The starting design is an 83-residue minibinder against the ecdysteroid-regulated 16 kDa protein of Papilionidae.

Target: MVEIRPCKKLPCKLKKGTEQFITIEFTPDTDFHDIKNKVSANVFGVNVPFIGVDGNSICSKVFTESDEKAECPLKAGTKYLYKDSFPILSFYPTIAVQVRWALQSSEKEFICFEVPAKIIQ

Starting design: GRLRLEDLRMWLRDGRVYLYAEFIEEDDDGRVREYVIDEHAPADDREAVRLYALLMFGLAERRGVEPRIDSDAARDLLAAVLQ

Folding the sequences together gives this model.
Amino acid sequence: MVEIRPCKKLPCKLKKGTEQFITIEFTPDTDFHDIKNKVSANVFGVNVPFIGVDGNSICSKVFTESDEKAECPLKAGTKYLYKDSFPILSFYPTIAVQVRWALQSSEKEFICFEVPAKIIQ
Amino acid sequence: GRLRLEDLRMWLRDGRVYLYAEFIEEDDDGRVREYVIDEHAPADDREAVRLYALLMFGLAERRGVEPRIDSDAARDLLAAVLQ
């Protein structure tokens, strides 16, 4: 399950000067000792990293189903929630983009999805 | 529709970096739509300058065009943030 707020319909409208919130539900198939974001936007065919989000460890932002903070390593077979926010910066171009969001552990992307979005004023 | 990059420029003015890119798209009905990237940021905002550099050079390569970088100061700024 992936939820992006306040997005209610696609393409997600990403207003400059606001924060957007994401929740990703996952169950590791092995113990995950670290998890990194891999987040980029495609702008007219060019992939650029999502500044301030791409490449960061998310271990400090993972929770159990009972909404208690979890710590890496995460246990195989246990369900977790990754909760984060990301700012839409004022210097971003006001254009349609395709956002790719992946979570990676041990060099494997275990979650990957794409979201059509439009950056607006 | 067919998307074509008509203009690709970067310049420095008054301590700010500017990125301009103009795209023209013609659909099958002959309608023409324009898309514009027209952004600027403080030249000392390294994240902004890096984003603009990645976009400009990526667009230039993908579309086979030469970007217009309007000064040696702009070129030096781009080199510094891409290292």
């Amino acid at each position: 399950m992936v939820e992006i707020r306040p997005c209610k319909k696609l393409p997600c409208k990403l207003k400059k000067g606001t924060e957007q919130f994401i929740t990703i539900e996952f169950t590791p198939d092995t113990d995950f000792h670290d998890i990194k974001n891999k987040v980029s936007a495609n702008v007219f065919g060019v992939n650029v990293p999502f500044i301030g989000v791409d490449g960061n460890s998310i271990c400090s932002k993972v929770f159990t189903e009972s909404d208690e903070k979890a710590e890496c390593p995460l246990k195989a077979g246990t369900k977790y929630l990754y909760k984060d926010s990301f700012p839409i910066l004022s210097f971003y171009p006001t254009i349609a983009v395709q956002v790719r969001w992946a979570l990676q552990s041990s060099e494997k992307e275990f979650i990957c999805f794409e979201v059509p979005a439009k950056i607006i004023q | 529709g067919r998307l074509r990059l008509e203009d690709l420029r970067m310049w420095l003015r008054d301590g700010r970096v500017y990125l301009y890119a103009e795209f023209i798209e013609e659909d099958d009905d002959g309608r023409v739509r324009e898309y514009v990237i027209d952004e600027h940021a403080p030249a000392d905002d390294r994240e902004a300058v890096r984003l603009y550099a990645l976009l400009m050079f990526g667009l230039a390569e993908r579309r086979g065009v030469e970007p217009r970088i309007d000064s040696d100061a702009a070129r030096d700024l781009l080199a510094a943030v891409l290292q």

The binder's first helix lies along a largely hydrophobic target surface that includes V43, V46, V48 and F91. From the binder's strands, L3, F23, Y35 and I37 gather around target F44, a loop residue. All structures and binding effects here are predicted, not measured, and may be mistaken. Each mutant is built on the best design so far, called the baseline, and compared with it. Swap positions always refer to the binder.

## Mutant 1

Binder Y52 touches target F91 and hydrogen-bonds to its backbone, while binder L55 rests against target V43 and V48. What follows from Y to F at position 52 with L to K at position 55?

Result: The mutant badly underperforms in silico and cannot be placed reliably on the target. Losing the hydroxyl or putting a charge among valines could each be responsible.

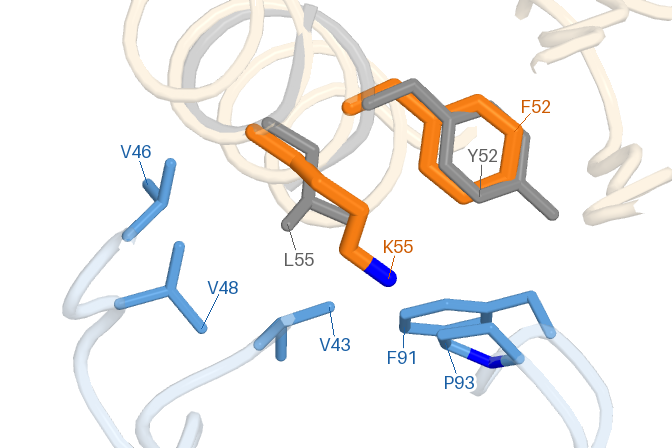
The swaps at 52 and 55, overlaid on the baseline pose near target V43, V48 and F91, with old side chains gray, new ones orange and target residues blue. Here and below, any dashes link polar atoms that lie close in one sampled model; the text goes by what most predictions agree on, which may be fewer bonds.

## Mutant 2

On the third strand, binder E39 forms a salt bridge with target K16, touches Y92 and P93, and hydrogen-bonds to the T94 backbone. How does E to S at position 39 fare?

Result: In silico it is about level with the baseline, which stays. Serine only grazes target F91 and P93, so glutamate's contacts seem dispensable in this design.

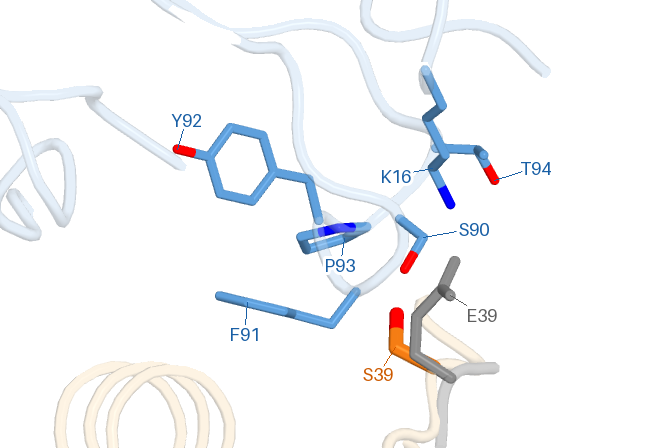
E to S at position 39, near target K16, P93 and T94.

## Mutant 3

Binder F23, on the second strand, leans against target F44. What does F to Y at position 23 do?

Result: Tyrosine underperforms in silico. It still touches target F44, so the contacts do not explain the drop.

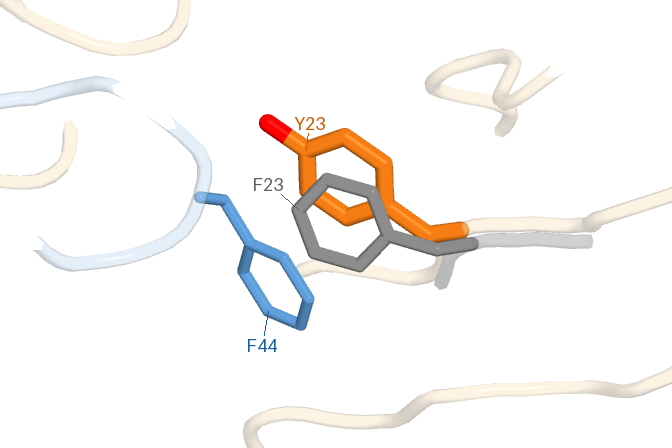
F to Y at position 23, beside target F44.

## Mutant 4

In the first helix, binder E47 meets target I51, and binder L55 meets target V43 and V48. What about E to H at position 47 with L to Q at position 55?

Result: This pair underperforms by a wide margin in silico, with no dependable placement on the target. A polar residue at 55 is again a suspect, though neither swap is isolated.

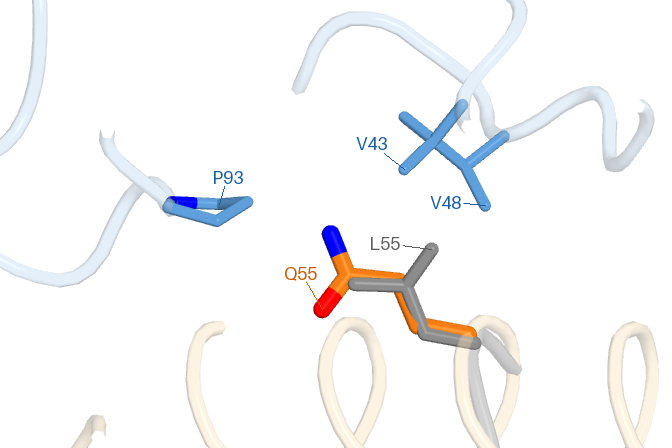
L to Q at position 55, overlaid on the baseline pose near target V43, V48 and P93.

## Mutant 5

Binder F23 offers target F44 an aromatic ring. What happens with F to L at position 23?

Result: Little changes in silico, and the baseline stands. Leucine also reaches target F44, suggesting that a nonpolar side chain suffices without a ring.

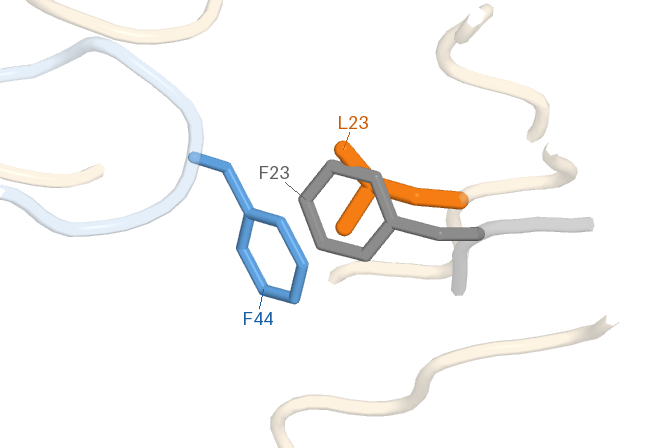
F to L at position 23, beside target F44.

## Mutant 6

Binder A48, in the first helix, sits against target F91. How does A to L at position 48 compare?

Result: In silico, it underperforms severely. Leucine still touches target F91, but binder L51 loses target Y92. The extra bulk probably crowds a close fit against this loop.

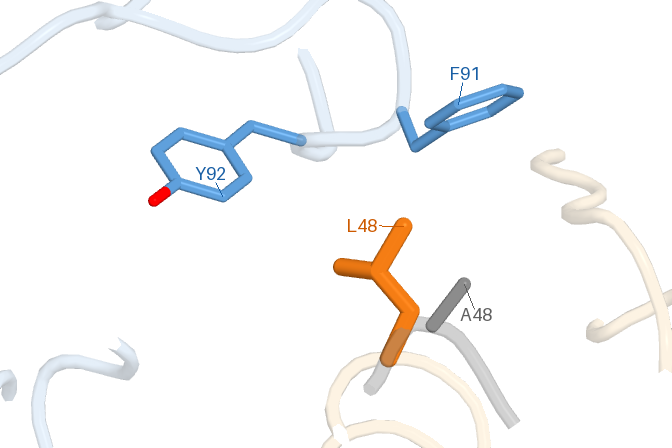
A to L at position 48, near target F91 and Y92.

## Mutant 7

Farther along that helix, binder L59 contacts target V46. What comes of L to A at position 59?

Result: Alanine greatly underperforms in silico. It scarcely reaches target V46, and binder E39 loses target Y92. A new hydrogen bond from binder R62 to the target G45 backbone apparently cannot replace the hydrophobic packing.

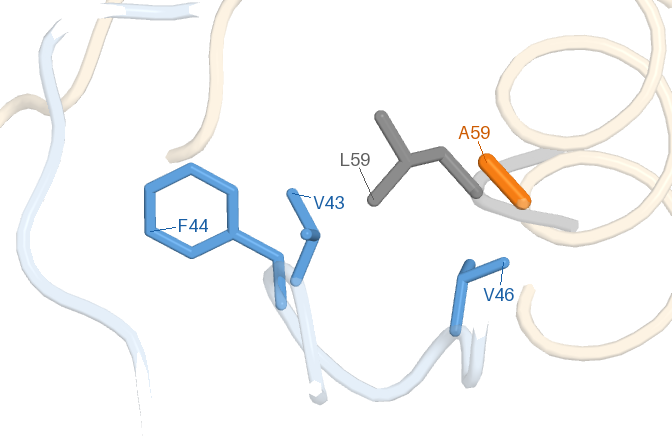
L to A at position 59, near target V43, F44 and V46.

## Mutant 8

Binder L51, also in the first helix, touches target V48, F91 and Y92. What is the effect of L to F at position 51?

Result: The mutant outperforms in silico and becomes the baseline. Phenylalanine keeps those partners and adds target I51 and P93, although binder E47 loses target I51. The ring likely fills this hydrophobic space more completely.

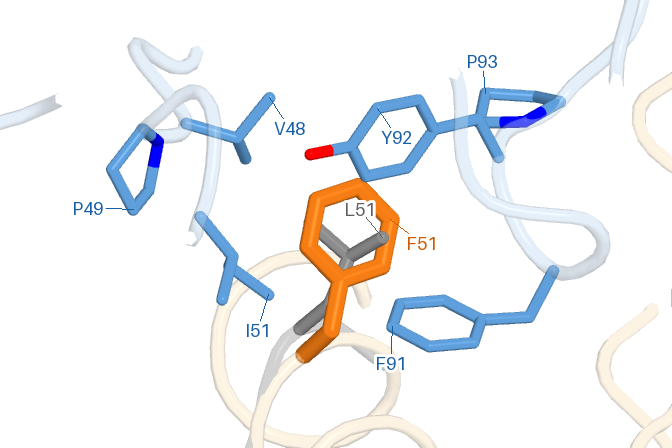
L to F at position 51, among target V48, I51, F91, Y92 and P93.

## Mutant 9

Binder R63, in the first helix, hydrogen-bonds to the target F44 backbone, while binder L78, in the second, has no lasting target contact. What do R to H at position 63 and L to I at position 78 bring?

Result: Together they outperform in silico, and both join F51 in the baseline. Histidine keeps the hydrogen bond, and isoleucine stays off the interface. Binder E47 regains target I51, while binder E39 and L55 lose target Y92 and V48, respectively. These shifts do not clearly explain the gain, and neither swap can be credited alone.

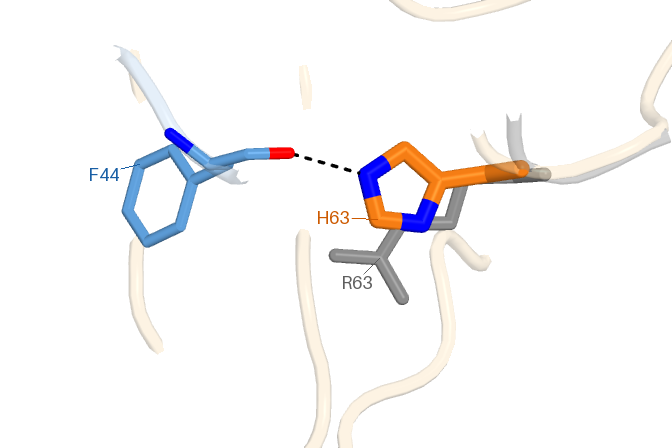
R to H at position 63, beside target F44.

## Mutant 10

Binder E39 now pairs with target K16, touches P93, and hydrogen-bonds to the backbone and side chain of T94. How does E to L at position 39 fare?

Result: It underperforms in silico. Leucine retains only target P93, which binder I37 loses. Since serine is tolerated on the starting design, the trouble may be a greasy group in a polar spot more than the missing salt bridge.

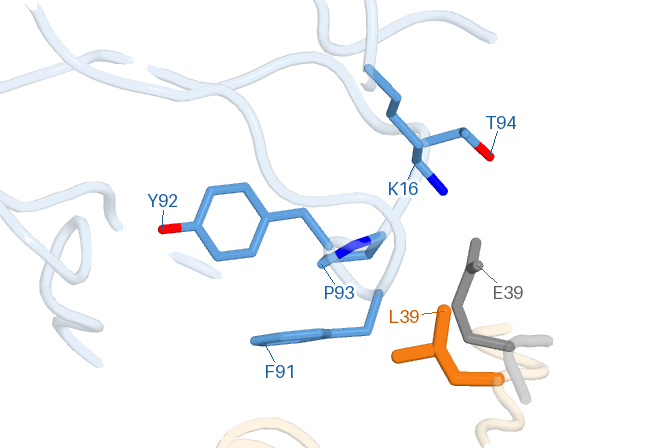
E to L at position 39, near target K16, P93 and T94.

## Mutant 11

Binder A41, on the third strand, brushes target F91, and binder E47 lies against target I51 and F91. What follows from A to V at position 41 with E to M at position 47?

Result: The mutant roughly ties in silico and is not kept. Both new residues preserve their predecessors' contacts. Binder I37, E39 and F51 lose target P93, K16 and I51, respectively, at no evident net cost.

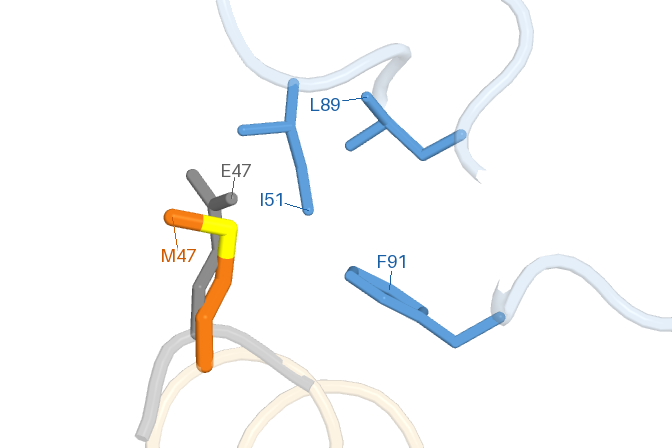
E to M at position 47, near target I51, L89 and F91.

## Mutant 12

Binder F23 still rests on target F44. What does F to Y at position 23 do on the present baseline?

Result: Once more, tyrosine underperforms in silico while keeping the contact. Given that leucine is tolerated earlier, the hydroxyl may be costly in these nonpolar surroundings.

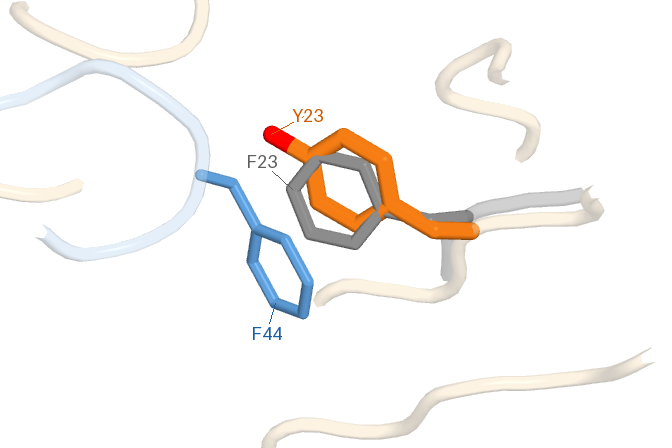
F to Y at position 23, with target F44.

## Mutant 13

Binder R33, on the third strand, has no stable target partner, while binder F51 touches target V48, I51, F91, Y92 and P93. What about R to E at position 33 with F to L at position 51?

Result: In silico, the combination underperforms. Glutamate stays off the interface, and leucine misses target Y92 and P93. Binder E47 loses target F91, though binder D45, L54 and L55 gain contacts. Losing the ring is the likelier cause, consistent with mutant 8, but the charge reversal may contribute.

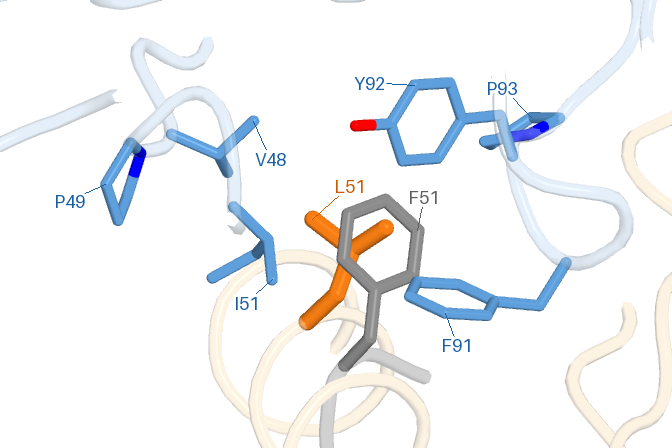
F to L at position 51, among target V48, I51, F91, Y92 and P93.

## Mutant 14

Binder H63 hydrogen-bonds to the target F44 backbone. How does H to L at position 63 compare?

Result: The swap underperforms in silico. Leucine makes no lasting target contact. Binder E39 also loses a hydrogen bond to target T94 and binder E47 loses target F91, while binder L55 regains target V48. Position 63 probably benefits from a hydrogen-bond donor, which arginine and histidine both supply.

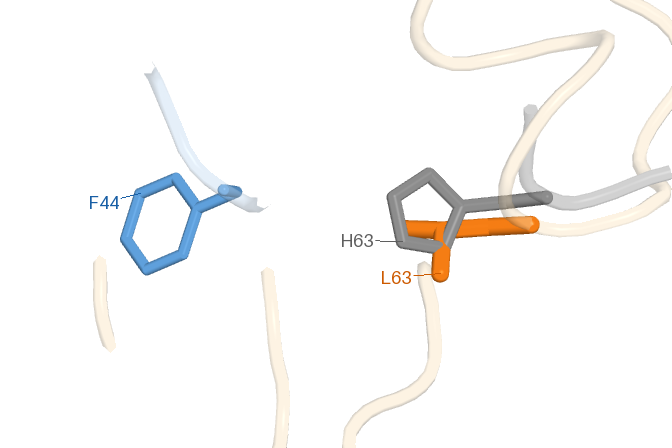
H to L at position 63, beside target F44.

## Mutant 15

Binder L55 now nestles against target V43 and V46. What happens with L to W at position 55?

Result: Tryptophan heavily underperforms in silico. It adds target V48 and P93, but binder I37 loses target P93 and binder E39 loses a hydrogen bond to target T94. The large ring may gain its contacts by displacing the third strand.

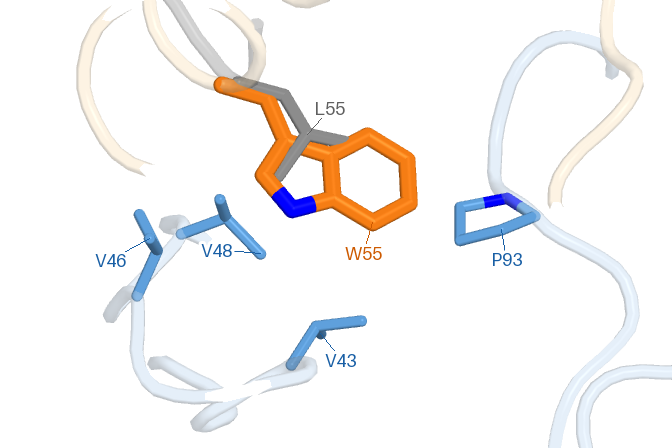
L to W at position 55, near target V43, V46, V48 and P93.

## Mutant 16

Binder E39 engages target K16, P93 and T94, and binder L55 touches target V43 and V46. What comes of E to N at position 39 with L to I at position 55?

Result: The pair underperforms sharply in silico. Asparagine keeps target P93 and hydrogen-bonds to the Y92 backbone, but loses K16 and T94. Isoleucine trades target V43 and V46 for V48. Its branching near the backbone may fit poorly, though the two effects cannot be separated.

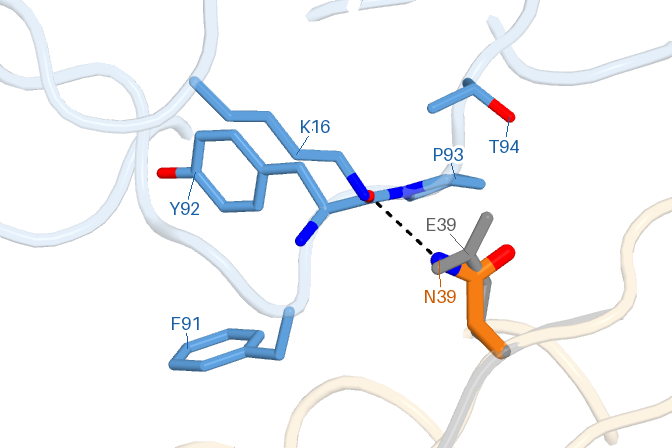
E to N at position 39, near target K16, Y92, P93 and T94.

## What the target wants

The best design is mutant 9, which far outperforms the start in silico and has a confidently predicted interface. It carries L to F at position 51, R to H at position 63 and L to I at position 78.

Final design: GRLRLEDLRMWLRDGRVYLYAEFIEEDDDGRVREYVIDEHAPADDREAVRFYALLMFGLAERHGVEPRIDSDAARDLIAAVLQ

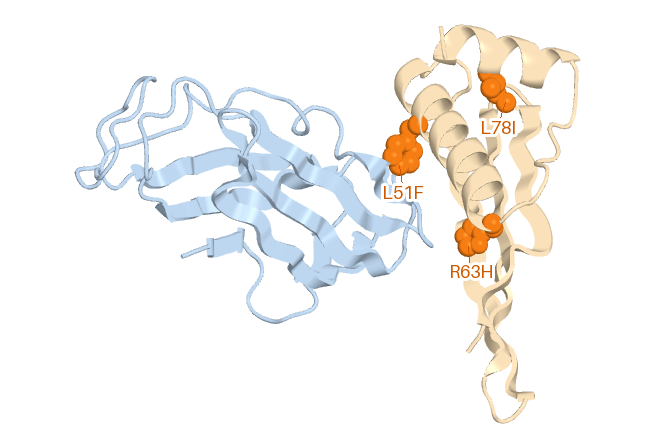
The final complex, with the target pale blue, the binder pale orange and the changed side chains as orange spheres.

The predictions favor a closely fitted hydrophobic face on the binder's first helix. That means phenylalanine at 51 to reach from target V48 to P93, small alanine at 48 against target F91, and leucines at 55 and 59 over the target's valines. Binder Y52 bonds to the target F91 backbone, though it is never tested alone.

Around target F44, they favor nonpolar phenylalanine or leucine at 23 and a hydrogen-bond donor at 63. Near target K16 and T94, position 39 appears to suit polar glutamate or serine.

The swaps to avoid, by these predictions, are tyrosine at 23, leucine at 39, 48 or 63, and alanine at 59. Position 55 calls for particular care: every mutant that replaces its leucine falls far behind in silico, although only tryptophan is tested alone.